Scientist: The target is a DUF1330 domain-containing protein from Rhodobacterales: MPNETTPKGYWVAHVDVNDMERYQAYIKAARPVLEEYEAKFLIRGGEREVREGAFKARTVVLEFKDFETAKACYDSVAYQNAKAFRDLVSTGDMHIIEGYGG

The starting nanobody, numbered sequentially, is: ELQLVESGGGLVQAGGSLTVSCAASGFTSGFDIAGWSRQAPGKERELVAAIFYDGLTAYADTVKGRFTISRDNAKNTLYLQMNSLKPEDTAMYYCAKLDDDGEDYEFYWGQGTQVTVSG

Predicted complex (target, then binder):
Amino acid sequence: MPNETTPKGYWVAHVDVNDMERYQAYIKAARPVLEEYEAKFLIRGGEREVREGAFKARTVVLEFKDFETAKACYDSVAYQNAKAFRDLVSTGDMHIIEGYGG
Amino acid sequence: ELQLVESGGGLVQAGGSLTVSCAASGFTSGFDIAGWSRQAPGKERELVAAIFYDGLTAYADTVKGRFTISRDNAKNTLYLQMNSLKPEDTAMYYCAKLDDDGEDYEFYWGQGTQVTVSG
Repeated sequence: MPNETTPKGYWVAHVDVNDMERYQAYIKAARPVLEEYEAKFLIRGGEREVREGAFKARTVVLEFKDFETAKACYDSVAYQNAKAFRDLVSTGDMHIIEGYGG
Repeated sequence: ELQLVESGGGLVQAGGSLTVSCAASGFTSGFDIAGWSRQAPGKERELVAAIFYDGLTAYADTVKGRFTISRDNAKNTLYLQMNSLKPEDTAMYYCAKLDDDGEDYEFYWGQGTQVTVSG
């Protein structure tokens, strides 16, 4: 049966963490925001093998109820405050993407 | 009541120095993870300095070498020493503190203190 529910929303990020201990400030501050928006980690820095191209060292994928929720979480004041600390101790590429419904 | 109050802002000439301070009250934790943000007219808020559990610091490239963050947890006070000030440093400066009491992991912000650099 095809999936008839609203497609999920995703954060997909590749991050170089300059200092994992300092990165914990971001993790602590972001956790309650991510919980409020019911975000679910699907990938959190797991083992990987790069086959083609170049990627920053750590991959993170979060799943949200839908695309609008994923955007709302990112744009929230609480998340942006946490992100400011992340940006001092890491560099990353990140996009918000709608999942495949089928 | 949890409160952060910034002070020490003012008008200073380019090339000069200024220290701003942030006093914390009502918190059960010290300035273990804390920072200073600034917002200039027409610009987005920018975190320019941070201090962490072990006392190590991080700075935005735009202020590195000129600004120094420090703390005195016995006085519940966070400091930002700003040297070699430029007109581009003109902004409202806000103190930020993580409230890590085991229950609620949120950053708190003060109301800000204005720093204006002329010349």

Colleague: Every structure and outcome here is a model's prediction, not an experimental measurement.

Scientist: What happens with tyrosine in place of Phe52 and proline in place of Tyr53 in the binder's CDR2, plus phenylalanine in place of Leu98 in CDR3?

Colleague: That mutant ranks higher and becomes the baseline. Tyr52's hydroxyl adds a hydrogen bond to the backbone of target Phe85, while Pro53 gives up one to target Lys28. Phe98 rests against target Lys28 and Ala29, which leucine only grazed. The gains presumably outweigh the loss, though no single change can take the credit.

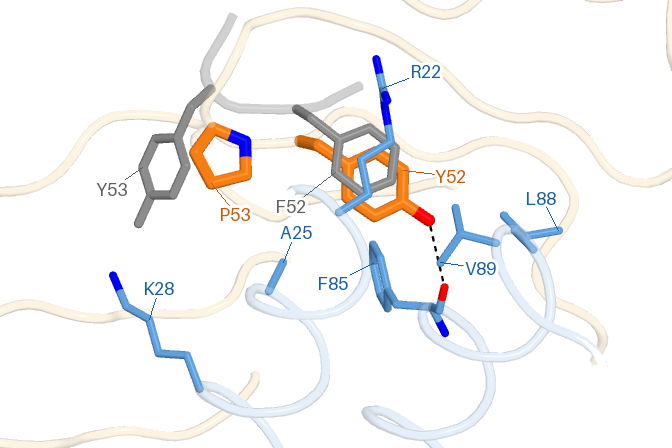
Tyrosine in place of Phe52 and proline in place of Tyr53, with old side chains gray, new ones orange, and target residues including Lys28 and Phe85 blue. In every panel, a dashed line is a polar contact in that particular model; the description keeps to bonds found in a majority of the models.

Scientist: And leucine in place of Gly35 in CDR1, with methionine in place of Phe107 in CDR3?

Colleague: The calculation strongly disfavors it and finds no reliable binding pose. Gly35 lies beside target Phe85, and Phe107 covers target Ala29, Asn81, Ala82 and Phe85. Either the added bulk or the lost ring could be responsible.

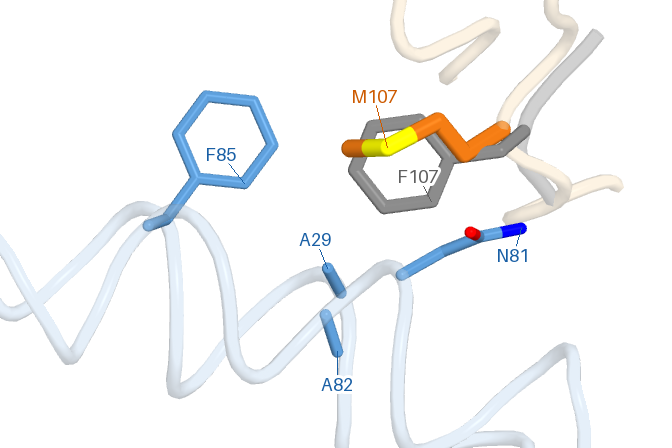
Methionine in place of Phe107, with target Ala29, Asn81, Ala82 and Phe85.

Scientist: What about histidine in place of Ala58 in CDR2 and serine in place of Asp100 in CDR3?

Colleague: It ranks far lower, without a convincing complex. Histidine may crowd target Leu88, where the small alanine fits, and serine cannot keep Asp100's salt bridge to target Lys28.

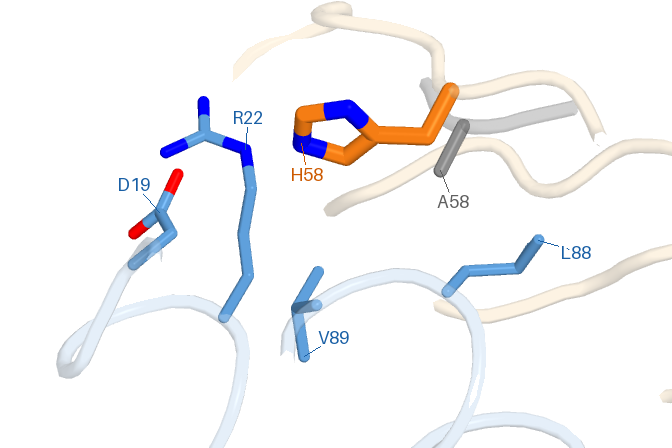
Histidine in place of Ala58, with target Leu88 and Val89.

Scientist: Phenylalanine in place of Gly35, phenylalanine in place of Tyr52 and glutamine in place of Thr57?

Colleague: These are predicted to be severely damaging, and the pose is uncertain. Position 52 loses the hydroxyl that bonds to target Phe85, while position 35 gains a large ring near that same residue. Thr57, in CDR2, only brushes target Arg22 in the baseline.

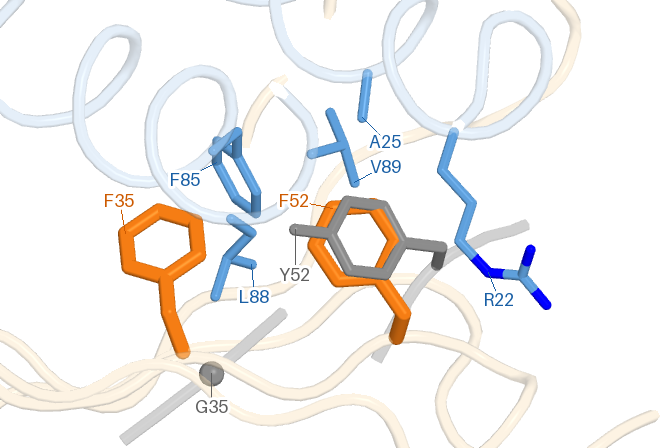
Phenylalanine in place of both Tyr52 and Gly35, with target Arg22 and Phe85.

Scientist: How about tryptophan in place of Ile33 and isoleucine in place of Ala34 in CDR1, with glutamate in place of Tyr59 in CDR2?

Colleague: By the model, this is much less likely to bind, and no clear pose emerges. Ile33 sits against target Ala25 and Phe85, where tryptophan may be too big. The other positions make only marginal contact but could affect the binder's fold.

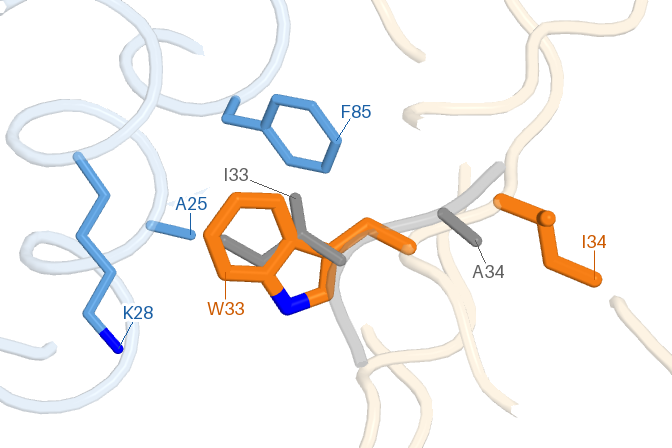
Tryptophan in place of Ile33 and isoleucine in place of Ala34, with target Ala25 and Phe85.

Scientist: And alanine in place of Gly35, alone?

Colleague: That ranks far lower, with no dependable pose. Here one methyl group is enough. Space beside target Phe85 may be tight in this arrangement, or the backbone may need glycine; the faint original contact doesn't settle which.

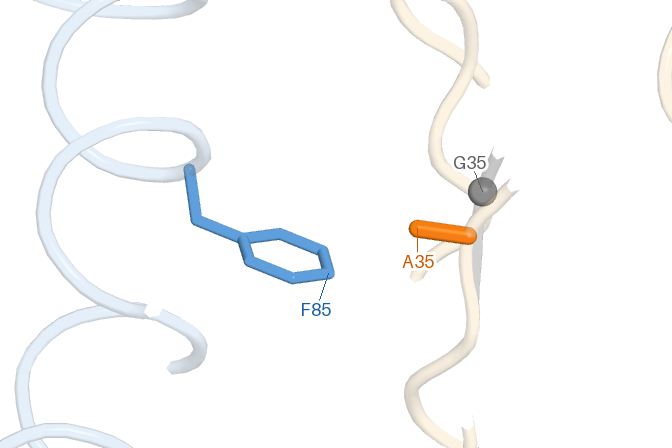
Alanine in place of Gly35, with target Phe85.

Scientist: What of arginine in place of Tyr52, isoleucine in place of Thr57 and serine in place of Asp100?

Colleague: The mutant is heavily disfavored by the calculation, which cannot place it reliably. Arginine would bring positive charge near target Arg22, where tyrosine's ring lay, and serine again removes the salt bridge to target Lys28. Both may contribute.

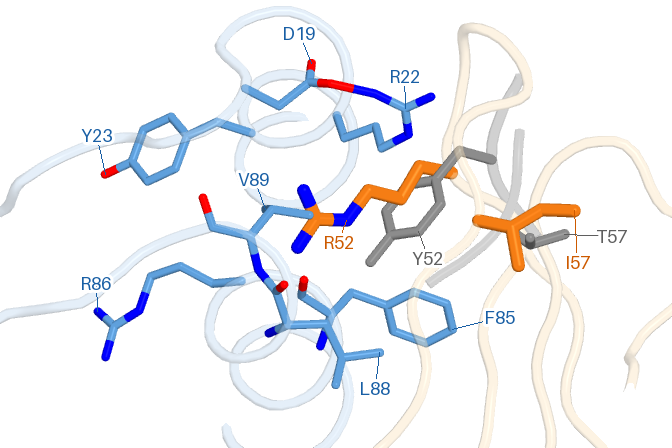
Arginine in place of Tyr52 and isoleucine in place of Thr57, laid onto the baseline's pose, with target Arg22 and Phe85.

Scientist: Phenylalanine in place of Tyr52, asparagine in place of Asp100 and valine in place of Phe107?

Colleague: It ranks lower. Phe52 still meets target Arg22 but loses the hydrogen bond to Phe85's backbone. Neutral Asn100 lets go of target Lys28, and the short Val107 hardly reaches target Ala29. A new salt bridge from binder Asp104 to target Arg31 apparently doesn't compensate.

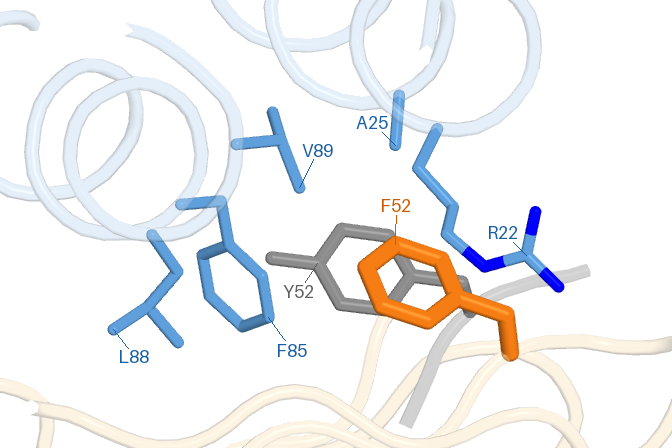
Phenylalanine in place of Tyr52, with target Arg22, Phe85 and Val89.

Scientist: How does isoleucine in place of Ala50 fare, with glutamine in place of Tyr52 and tyrosine in place of Phe98?

Colleague: It is predicted to be very damaging, leaving the pose unresolved. Ala50, in CDR2, already touches target Phe85, so isoleucine may crowd it. Glutamine removes an aromatic contact, and Tyr98 would add a polar hydroxyl near target Lys28 and Ala29. Their effects can't be separated.

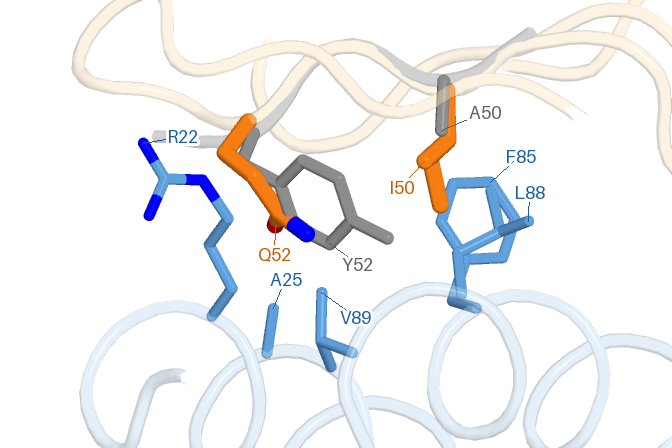
Glutamine in place of Tyr52 and isoleucine in place of Ala50, laid onto the baseline's pose, with target Arg22 and Phe85.

Scientist: And arginine in place of Tyr52 with isoleucine in place of Phe107?

Colleague: This ranks far lower and has no trustworthy pose. Both lost rings lie against target Phe85 in the baseline, and target Arg22 may repel the new arginine.

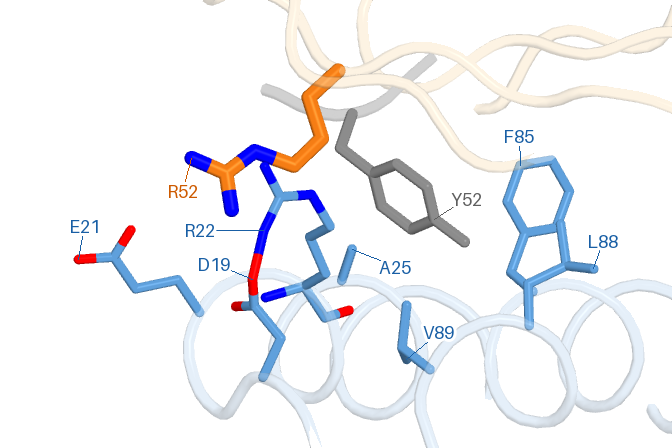
Arginine in place of Tyr52, laid onto the baseline's pose, with target Arg22 and Phe85.

Scientist: What about leucine in place of Ile33?

Colleague: The calculation favors it, so it becomes the baseline. Leucine keeps the same target partners, Ala25 and Phe85, while binder Phe98 shifts from target Lys28 onto Ala82 and Phe85. Moving the side chain's branch point may let this hydrophobic cluster settle better, even though binder Asp100 and Tyr105 lose some packing.

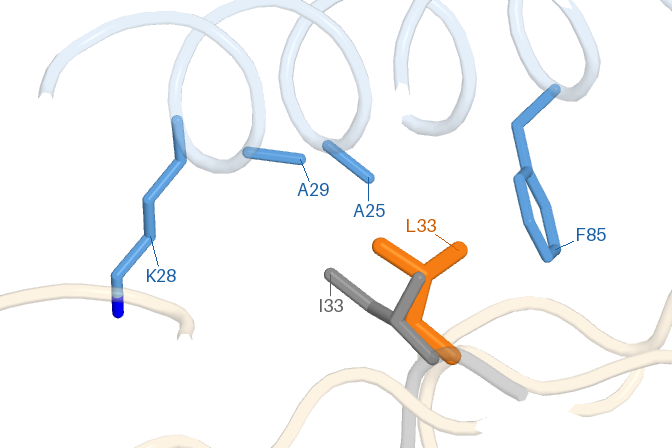
Leucine in place of Ile33, with target Ala25 and Phe85.

Scientist: Methionine in place of Ala34, with glycine in place of Glu103 in CDR3?

Colleague: The model makes that less likely to bind. Met34 still only skims target Phe85, and Gly103 loses a light touch on target Lys28 and Arg31. The cost may be indirect: despite new contacts elsewhere, binder Phe98 comes off target Ala82 and Phe85.

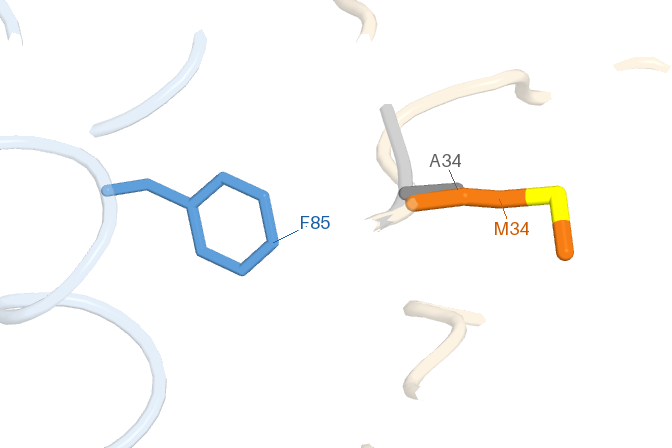
Methionine in place of Ala34, with target Phe85.

Scientist: What happens with phenylalanine in place of Leu33, methionine in place of Tyr52 and glutamate in place of Leu56?

Colleague: It ranks much lower. Phe33 retains target Ala25 and Phe85, and Glu56 in CDR2 lies against target Arg22 without forming a salt bridge. Met52 loses target Phe85 and Val89, including the hydrogen bond, and binder Thr57's backbone bond to target Arg22 disappears. A loosened CDR2 is a plausible cause.

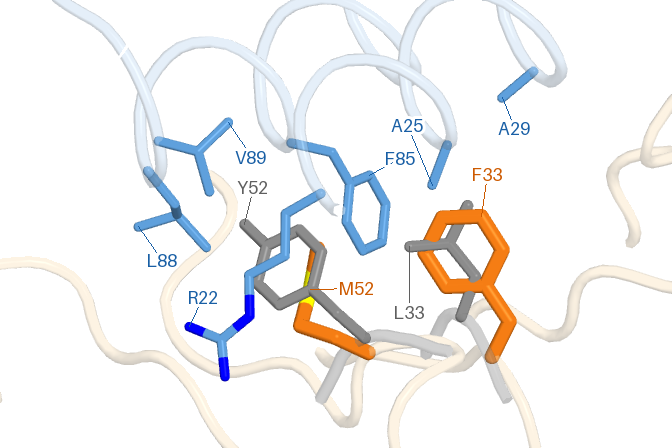
Methionine in place of Tyr52 and phenylalanine in place of Leu33, with target Arg22, Ala25 and Phe85.

Scientist: And methionine in place of Gly35, tyrosine in place of Glu103 and histidine in place of Phe107?

Colleague: The combination is disfavored by the calculation. Met35 reaches target Asn81, Ala84 and Phe85, Tyr103 engages target Arg31, and His107 hydrogen-bonds to the backbone of target Ala29. So a side chain can fit at 35, but perhaps only by shifting the binder: its Leu47, Tyr52 and Pro53 lose target Phe85, Val89 and Ala25, respectively.

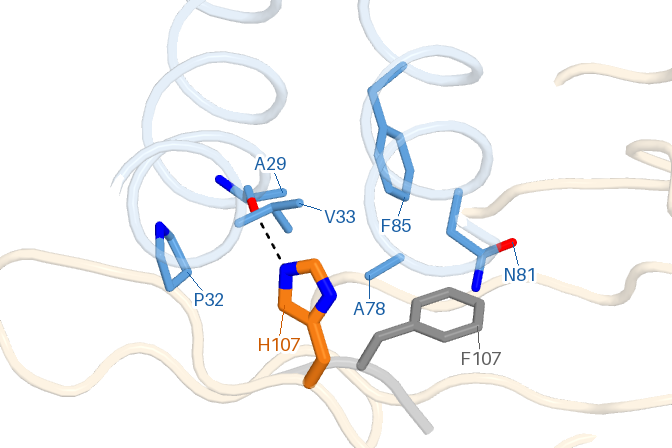
Histidine in place of Phe107, with target Ala29, Ala78 and Asn81.

Scientist: Phenylalanine in place of Tyr105, in CDR3?

Colleague: It is predicted to be tolerated, ranking about level, and the baseline keeps tyrosine. Either ring lies on target Lys28 and Ala29, which suggests the hydroxyl adds little.

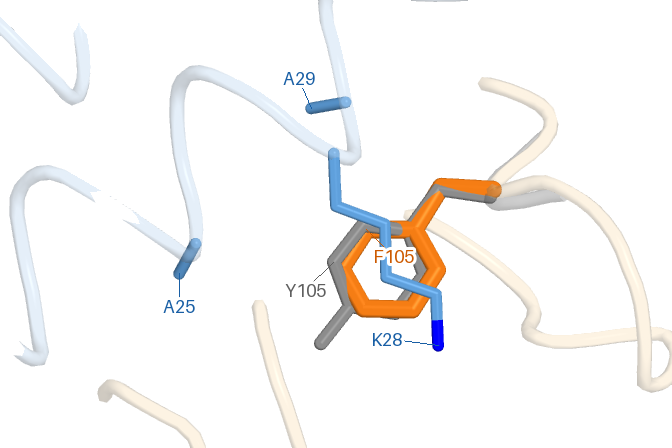
Phenylalanine in place of Tyr105, with target Lys28 and Ala29.

Scientist: How about tryptophan in place of Phe107?

Colleague: That ranks lower. The larger ring extends beyond target Asn81 to Ala78, Ala82 and Phe85. However, binder Phe98 loses target Ala82 and Phe85, and binder Leu33 loses target Ala25. Tryptophan seems to gain its surface at its neighbors' expense.

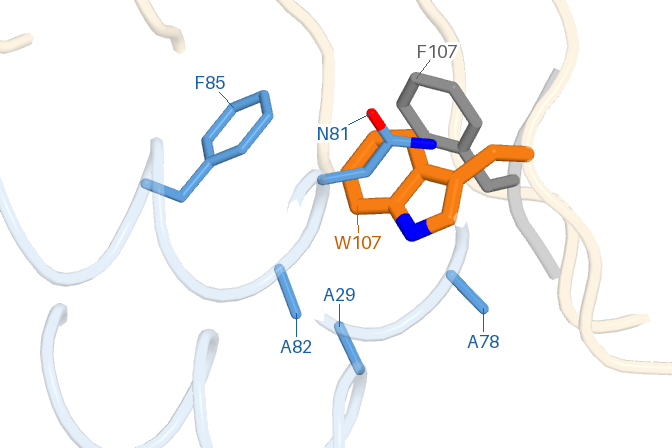
Tryptophan in place of Phe107, with target Ala78, Asn81, Ala82 and Phe85.

Scientist: Within CDR2, what of alanine in place of Tyr52, threonine in place of Asp54 and phenylalanine in place of Leu56?

Colleague: Binding is far less likely by the model, which settles on no pose. All these positions meet target Arg22 in the baseline, Asp54 through a salt bridge. Losing tyrosine's ring and hydrogen bond is a likely contributor, though it isn't isolated.

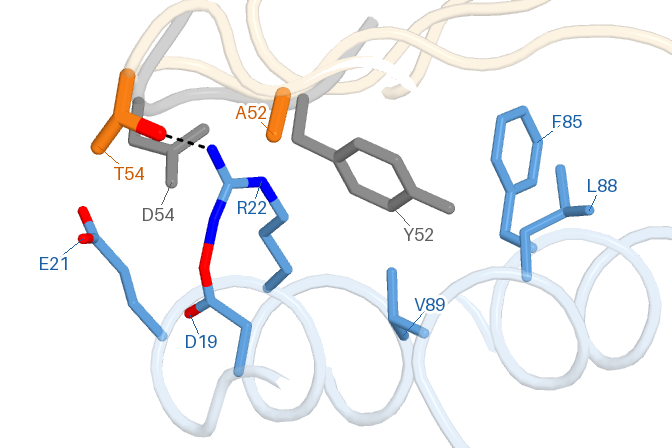
Alanine in place of Tyr52 and threonine in place of Asp54, with target Glu21, Arg22 and Phe85.

Scientist: And glycine in place of Asp54 with aspartate in place of Gly55?

Colleague: The swap is predicted to be advantageous and becomes the baseline. Asp54 paired with target Arg22 but also sat near the target's acidic Asp19 and Glu21. Neither new residue holds a steady target contact, so relief from repulsion may outweigh the lost salt bridge. Moving the glycine could also ease the loop's turn.

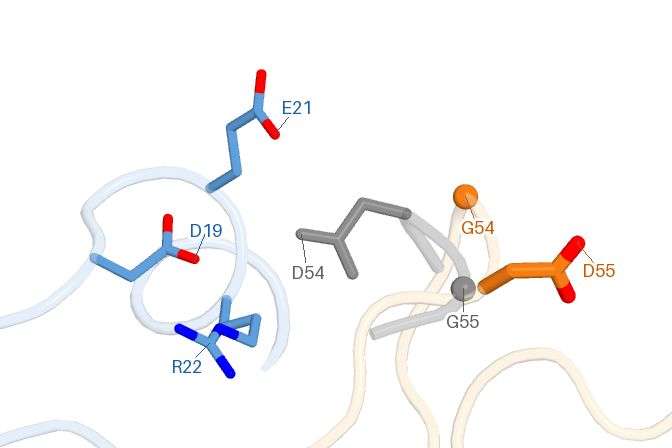
Glycine in place of Asp54 and aspartate in place of Gly55, with target Asp19, Glu21 and Arg22.

Scientist: Which design is best overall?

Colleague: The one carrying Leu33, Tyr52, Pro53, Gly54, Asp55 and Phe98. It ranks far higher than the start, with moderate confidence in its predicted interface: ELQLVESGGGLVQAGGSLTVSCAASGFTSGFDLAGWSRQAPGKERELVAAIYPGDLTAYADTVKGRFTISRDNAKNTLYLQMNSLKPEDTAMYYCAKFDDDGEDYEFYWGQGTQVTVSG

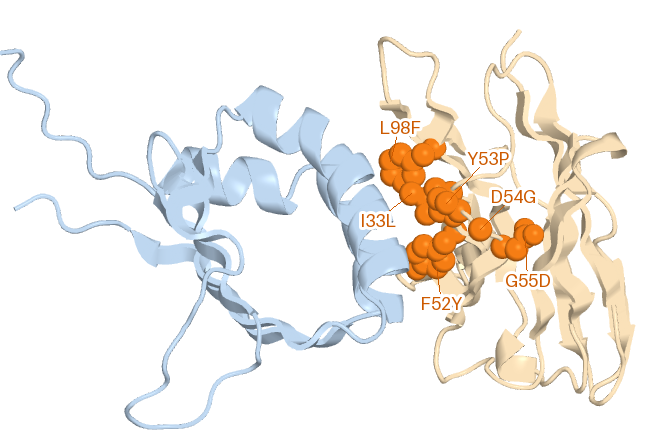
The final complex, with the target pale blue, the binder pale orange and side chains that differ from the start as orange spheres.

Scientist: So what does this target want from a binder?

Colleague: The predictions favor closely fitted hydrophobic side chains on the target's helices, centered on its Phe85. The binder supplies leucine at 33, framework Leu47, a small Ala50 and an aromatic Phe98, with Ala58 against target Leu88. Tyrosine suits position 52, offering both a ring and a hydrogen bond to the target's backbone. Every mutant replacing it ranks lower, though each carries other changes too.

Around that center, binder Leu56 and Thr57's backbone hold target Arg22, binder Asp100 pairs with target Lys28, and either tyrosine or phenylalanine serves at 105. The predictions favor keeping Gly35 and Phe107, and appear to prefer no acid at 54, near target Asp19 and Glu21. They argue against extra bulk around target Phe85, where new contacts can displace those already in place.